# Reading a nanobody interface with a DUF2007 protein

The surface this nanobody covers is mostly helical, a stretch of largely hydrophobic side chains interspersed with charged ones and bordered by a loop and the chain's C-terminal end. It belongs to a DUF2007 domain-containing protein from Cytophagales.

Target sequence: MENWIKIFEDASPVRAEIVKGVLESHGIGAVILDRKESAYKIHGYCEVMVQKENSSIATKIIQDEVTF

Starting nanobody: EVQLVESGGGLVQPGGSLTLSCAASGFTFSNYVFAWYRQAPGKKRELVAGILTDGLTVYADSVKGRFTISRDNAKNSVYLQMNSLRAEDTAVYYCAAAQSPSYTRSDYKEYWGQGTLVTVSS

Folding the sequences together gives this model.
């Protein structure tokens, strides 16, 4: 059974989509969930999701290549 | 006052090229990541290209090999070179900026330009 897990979250849709783009450039499928209804957010925030089997490599790619 | 001003849109034939520019003011340019988005009629706005503070770039699959994003920190400007244009590239193109270290709580800031229209038609 395939599960999607969160590997990155950010208040900025722009930064979240950049992370998704970096993952996809490495052949890792990613989906963004827009969490506009979180009780603690005055603004919406975004979660970047990958399949569980890719979580370790996705985390490493973000660590190594994504500098904010 | 933070401002992002796009320019360079216009009418172009299929196979042609355009360069879009985004002039930024009112903030420390080098602290921001930038992106180009586009929105075609009846469609959701989509990421076209992004560029991080260290120069790393990302592209939507539909534009890879045809479009190039770049930034010039000395001119406070971001560019999108669009080559081999197709009818499906017709859209309003938006420049967006997000502050690199600021993303928590209610202080999050993201800025958008007004958009520039690109029409690819025979």

Numbering is sequential along each chain and follows no antibody scheme. At the start, binder Val33, Leu52 and Val58 gather around target Ile18, while binder Tyr37, Ala98, Glu110 and Trp112 surround target Val14. All structures and changes in binding here are computed, not measured. Each variant is built from and compared with the template, meaning the best design so far.

## Gly50→Val and Val58→Leu

Do these swaps weaken or strengthen the binder's predicted grip?

Prediction: They weaken it, so the template stays.

In CDR2, Gly50 grazes target Ile18, and Val58 rests against target Ile18, Gly21 and Val22. Both swaps add bulk near the helix, so crowding is plausible, but the variant cannot be placed reliably and neither swap can be singled out.

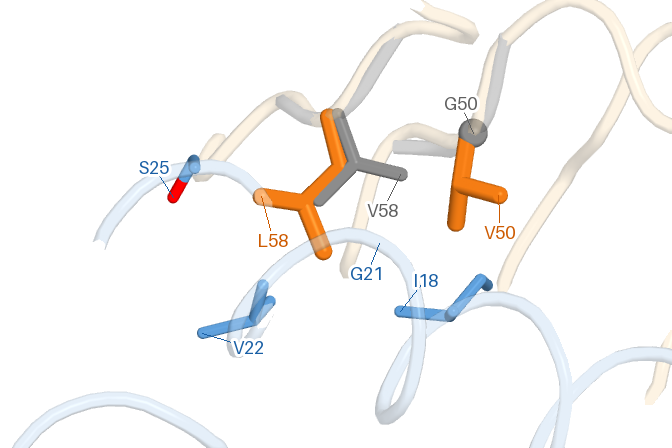
Gly50→Val and Val58→Leu overlaid on the template's pose, with old side chains gray, new ones orange, and target Ile18, Gly21, Val22 and Ser25 blue. Each close-up shows one of several predicted models, with close polar atoms joined by dashes; only those that persist from model to model count as bonds in the text.

## Ser102→Arg

Claim: the Ser102→Arg variant is predicted to bind better than the template. Agree or disagree?

Prediction: Agree, it binds better and becomes the template.

Ser102, in CDR3, has no stable contact with the target. The longer arginine just reaches target Phe68, the last residue shown. A positive charge may suit that chain end, although so light a contact explains little. Binder Ser106 also gains a backbone hydrogen bond to target His43.

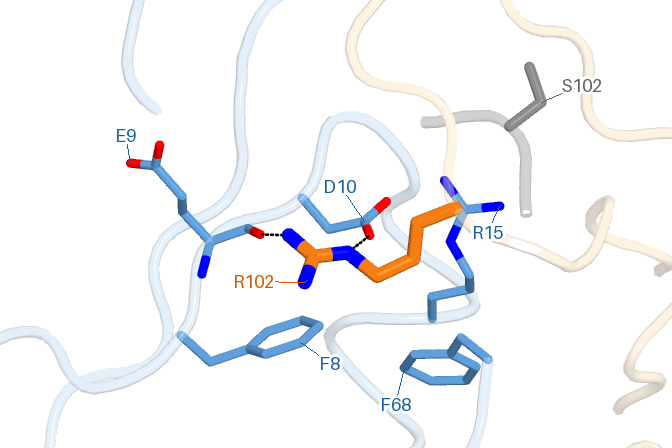
Ser102→Arg beside target Glu9, Asp10, Arg15 and Phe68.

## Tyr108→Ile and Glu110→Asp

With these swaps, would the modelled binder hold the target more firmly?

Prediction: Yes, more firmly. Both are carried forward.

In CDR3, Glu110 hydrogen-bonds to target Ser12 and lies against Val14. Aspartate keeps those contacts, nestles against Ser12 and adds a hydrogen bond to the Val14 backbone. The shorter acid may fit better at the start of this helix, where backbone NH groups tend to be exposed.

Binder position 108 trades target Ala11 and Ser12 for His43, and binder Ser106 loses its bond to His43. Either swap could account for the gain.

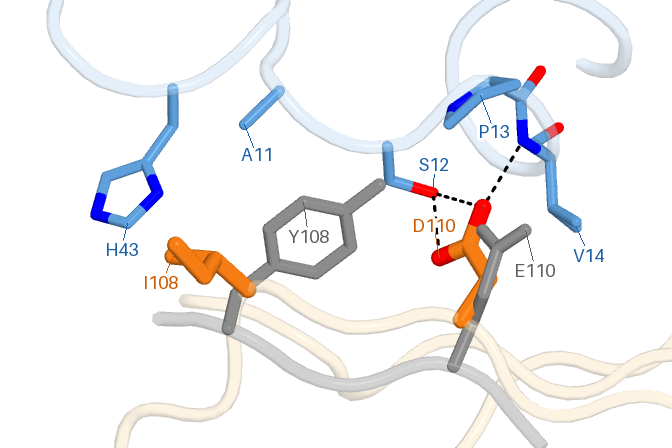
Tyr108→Ile and Glu110→Asp with target Ala11, Ser12, Val14 and His43.

## Phe34→Tyr and Asp110→Thr

Hypothetically, would this pair make predicted binding worse or better?

Prediction: Far worse. Neither swap is kept.

Position 34, in CDR1, only brushes target Ile18 with either ring. Binder Thr110 still hydrogen-bonds to target Ser12 and touches Val14, but lacks aspartate's charge and its bond to the Val14 backbone. Binder Leu56 also loses target Glu65. The altered contacts suggest position 110 as the cause, though this pair does not isolate it.

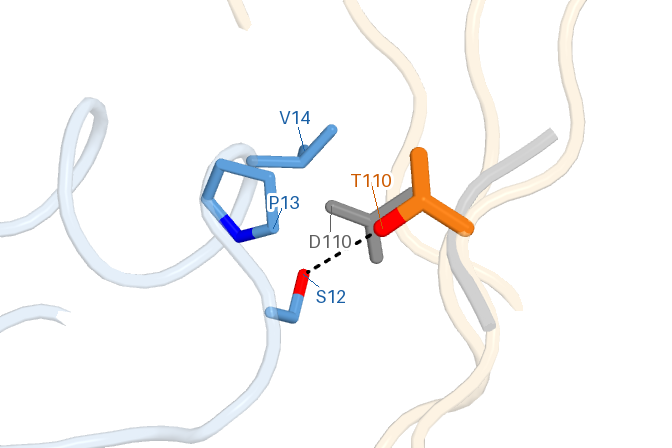
Asp110→Thr with target Ser12, Pro13 and Val14.

## Val33→Phe and Arg102→Ala

True or false: these swaps make the nanobody a weaker predicted binder.

Prediction: True, it becomes much weaker. The template is unchanged.

In the template, Val33 of CDR1 contacts target Ile18 and Phe68, and binder Arg102 now hydrogen-bonds to the Phe68 backbone. Alanine's side chain cannot make that bond, and phenylalanine reshapes a hydrophobic contact. With no trustworthy structure for the variant, their shares of the loss are unknown.

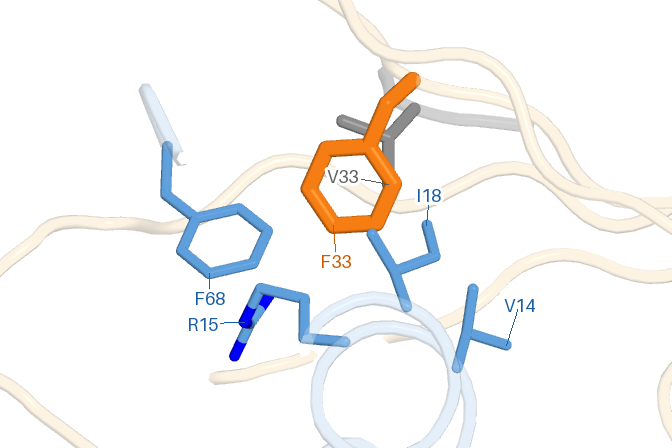
Val33→Phe among target Val14, Arg15, Ile18 and Phe68.

## Leu52→Phe

Is Leu52→Phe expected to loosen or tighten the grip?

Prediction: It loosens it, and leucine stays.

Leu52, in CDR2, sits against target Ile18, Val66 and Phe68. Phenylalanine keeps these neighbours and adds Thr67, but binder Leu47 loses contact with target Glu17. The rigid ring may shift the binder enough to spoil the fit elsewhere.

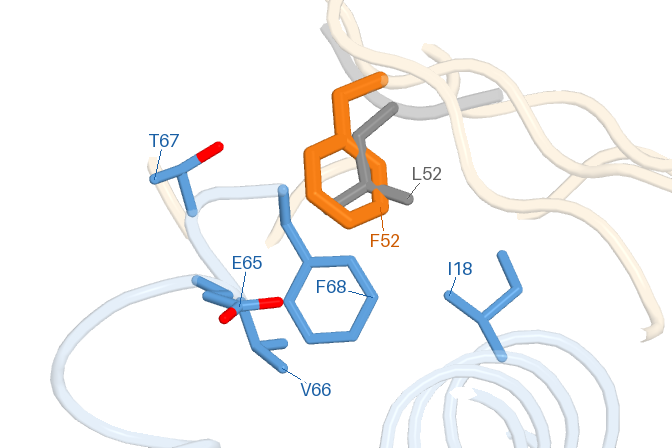
Leu52→Phe with target Ile18, Val66, Thr67 and Phe68.

## Asp110→Leu

Claim: Asp110→Leu improves on the template's computed binding. Agree or disagree?

Prediction: Disagree; it binds far worse and is set aside.

Binder Asp110 hydrogen-bonds to target Ser12 and the Val14 backbone. Leucine has a similar branched shape but no polar side-chain atoms, and the variant finds no dependable binding position. Since this swap stands alone, it suggests that filling the space is insufficient without aspartate's polar chemistry.

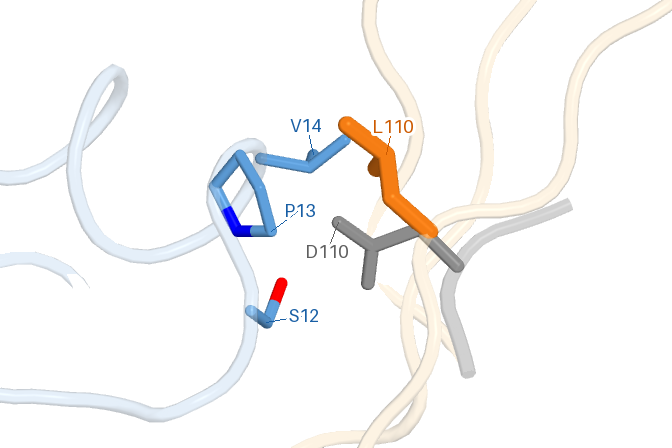
Asp110→Leu overlaid on the template's pose near target Ser12, Pro13 and Val14.

## Arg102→Ser and Ser106→Tyr

Would the modelled binder hold on more firmly with this pair?

Prediction: No, about as firmly as before. The template stands.

Returning binder position 102 to serine removes the hydrogen bond to the backbone of target Phe68. Further along CDR3, Tyr106 skims target His43, where Ser106 has no lasting contact. The effects may cancel, or both may be small.

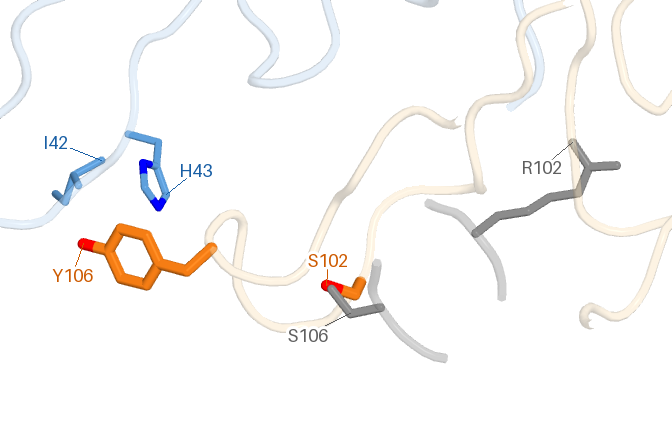
Arg102→Ser and Ser106→Tyr, with the template overlaid on the variant's pose, near target Ile42 and His43.

## Leu56→Phe and Pro101→His

Would these swaps leave predicted binding worse or better?

Prediction: Neither better nor worse, so they are not kept.

In CDR2, Phe56 retains leucine's contact with target Glu65 and adds Val22. In CDR3, Pro101 leans on target Arg15 and Phe68, whereas histidine only grazes Phe68. Binder Val33 also loses target Ile18, and binder Leu47 loses target Glu17. Gains and losses may roughly balance.

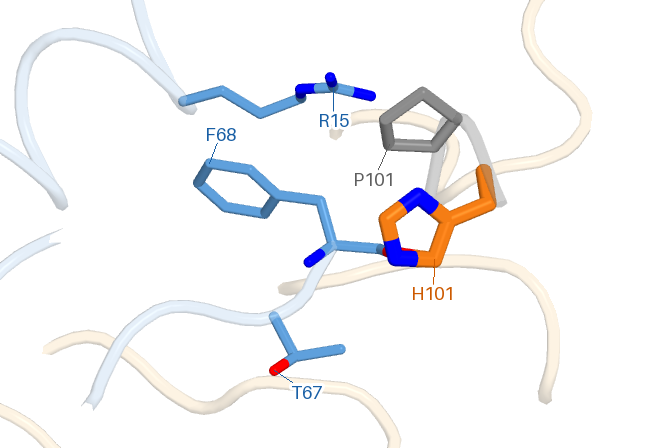
Pro101→His with target Arg15, Thr67 and Phe68.

## Ser100→Phe

True or false: Ser100→Phe weakens computed binding.

Prediction: True, it becomes weaker. Serine remains.

Ser100, in CDR3, hydrogen-bonds to the backbone of target Phe68. Phenylalanine instead presses against target Thr67 and Phe68. A large nonpolar ring may be awkward beside the chain end, although the contacts alone do not establish why.

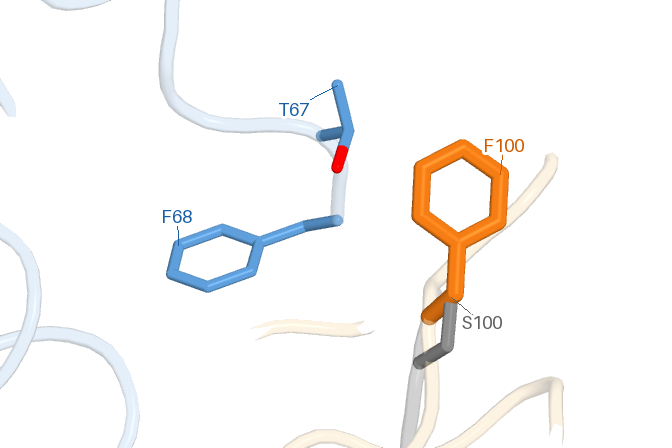
Ser100→Phe beside target Thr67 and Phe68.

## Ser100→Asp

Does Ser100→Asp weaken or strengthen the modelled grip?

Prediction: Neither, the grip is essentially unchanged, and the template keeps serine.

Binder Asp100 touches target Phe68 without serine's hydrogen bond to its backbone. That bond therefore seems dispensable, which suggests that phenylalanine's penalty at this position comes from its size or nonpolar character.

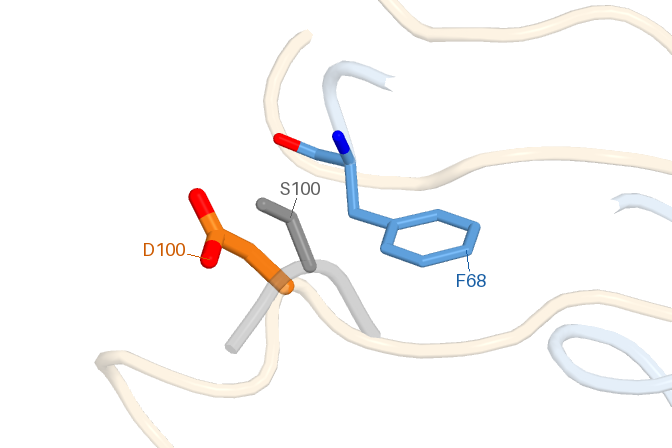
Ser100→Asp beside target Phe68.

## Ala35→Glu and Ala96→Val

Claim: this variant is expected to bind better than the template. Agree or disagree?

Prediction: Disagree; it binds much worse. Both alanines stay.

Binder Ala35 and Ala96 each lightly touch target Val14. Glutamate may bury a charge near that hydrophobic side chain, and valine may crowd it or disturb the nanobody's own packing. No reliable complex emerges to distinguish these possibilities.

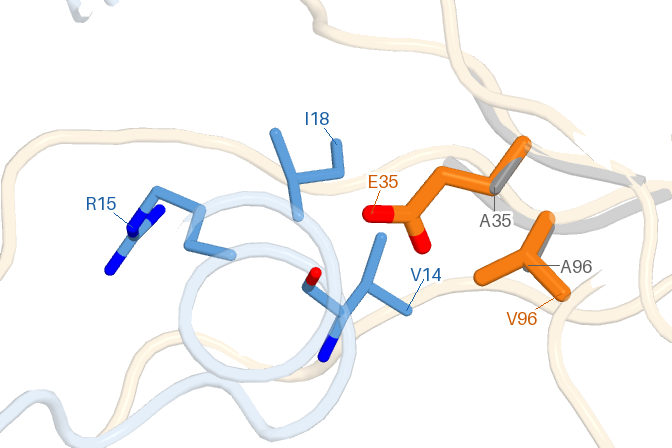
Ala35→Glu and Ala96→Val overlaid on the template's pose near target Val14, Arg15 and Ile18.

## Val33→Trp

Given Val33→Trp, would the binder be expected to hold on more firmly?

Prediction: Yes, far more firmly. This variant becomes the template.

Binder Val33 contacts target Ile18 and Phe68, whereas tryptophan spreads across Arg15, Ile18, Val19 and Val66. Its broad indole ring probably fills the space between the target's helices more completely.

The neighbours adjust too. Binder Leu52 and Leu56 gain target Val22, and Leu52 releases Val66. Target Phe68 now meets binder Asp54 and leaves Pro101. The earlier loss with Val33→Phe and Arg102→Ala evidently does not mean that position 33 excludes large rings.

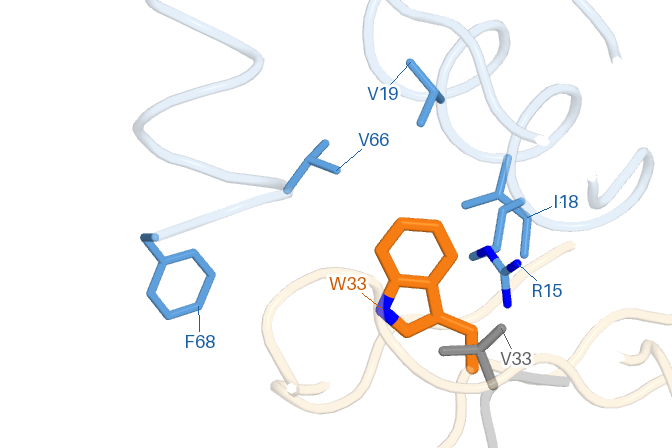
Val33→Trp among target Arg15, Ile18, Val19, Val66 and Phe68.

## Asp110→Ile

Hypothetically, would Asp110→Ile make modelled binding worse or better?

Prediction: Far worse. Aspartate is retained.

Isoleucine's side chain cannot reproduce the hydrogen bonds from binder Asp110 to target Ser12 and the Val14 backbone, and the variant's placement is uncertain. As with leucine, the likely cost is leaving polar target groups without a partner, even with Trp33 present.

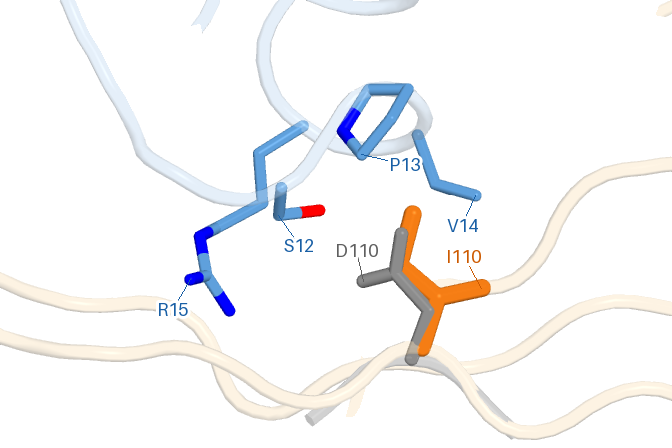
Asp110→Ile overlaid on the template's pose near target Ser12, Pro13, Val14 and Arg15.

## Ile108→Asp

True or false: Ile108→Asp gives a weaker predicted binder.

Prediction: False; binding hardly shifts. The template keeps isoleucine.

In this template, Ile108 of CDR3 only skims target Ala11, Ser12 and Arg15, and aspartate only skims Arg15. Tolerance of such different side chains suggests a peripheral position that contributes little.

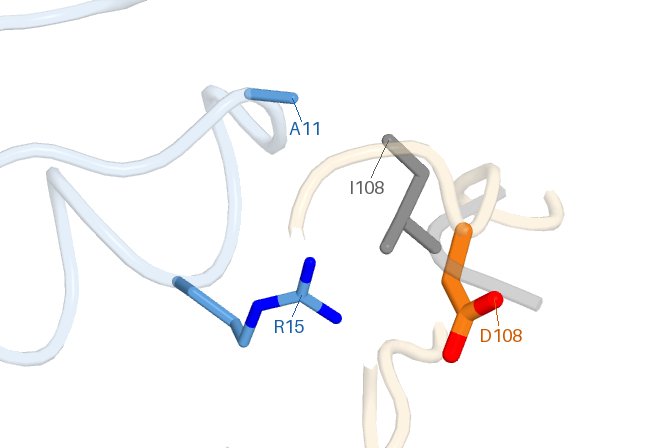
Ile108→Asp with target Ala11 and Arg15.

## Asp110→Tyr

Does Asp110→Tyr loosen or tighten the predicted grip?

Prediction: It loosens it greatly, so the template stays.

Tyrosine can form hydrogen bonds, but its uncharged hydroxyl sits at the end of a bulky ring. It probably cannot meet target Ser12 and the Val14 backbone as binder Asp110 does, though there is no convincing bound structure to confirm this.

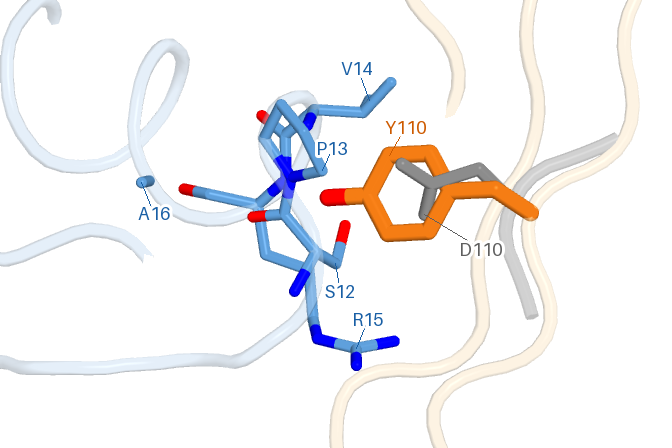
Asp110→Tyr overlaid on the template's pose near target Ser12, Pro13, Val14 and Arg15.

## The resulting design

The best design of the series carries Val33→Trp, Ser102→Arg, Tyr108→Ile and Glu110→Asp. It is predicted to bind far better than the start, and its interface is modelled with confidence.

Final nanobody: EVQLVESGGGLVQPGGSLTLSCAASGFTFSNYWFAWYRQAPGKKRELVAGILTDGLTVYADSVKGRFTISRDNAKNSVYLQMNSLRAEDTAVYYCAAAQSPRYTRSDIKDYWGQGTLVTVSS

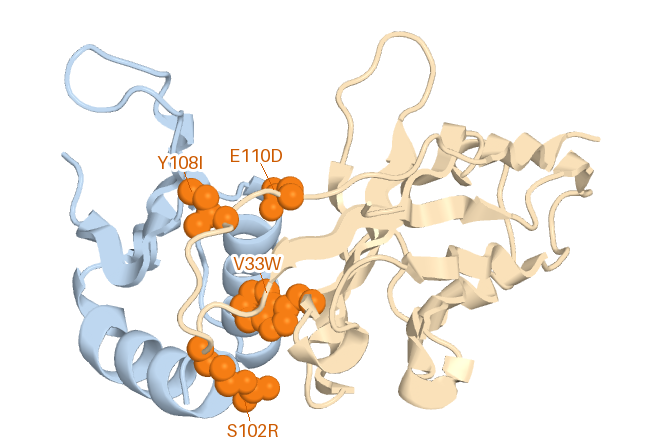
The whole final complex, with the target pale blue, the binder pale orange and side chains that differ from the start as orange spheres.

## What this target wants from a binder

The predictions favor a short acid at the start of the target's helix and a broad hydrophobic surface along its side. Binder Asp110 supplies the first, hydrogen-bonding to target Ser12 and the Val14 backbone. Binder Trp33 supplies the second, covering target Arg15, Ile18, Val19 and Val66.

Around them, the binder's aliphatic Leu52 and Val58 cover the target's Ile18, Gly21 and Val22 patch. Framework Tyr37 and Trp112 flank target Val14, and Tyr37 hydrogen-bonds to target Glu17, though neither binder residue is varied here. Arginine is favored at binder position 102, with less certainty, while position 108 accepts isoleucine or aspartate.

On the binder, the predictions argue against hydrophobic or aromatic residues at 110 and phenylalanine at 52 or 100. Evidence from paired swaps also counsels against threonine at 110, and against enlarging Ala35 with Ala96 or Gly50 with Val58.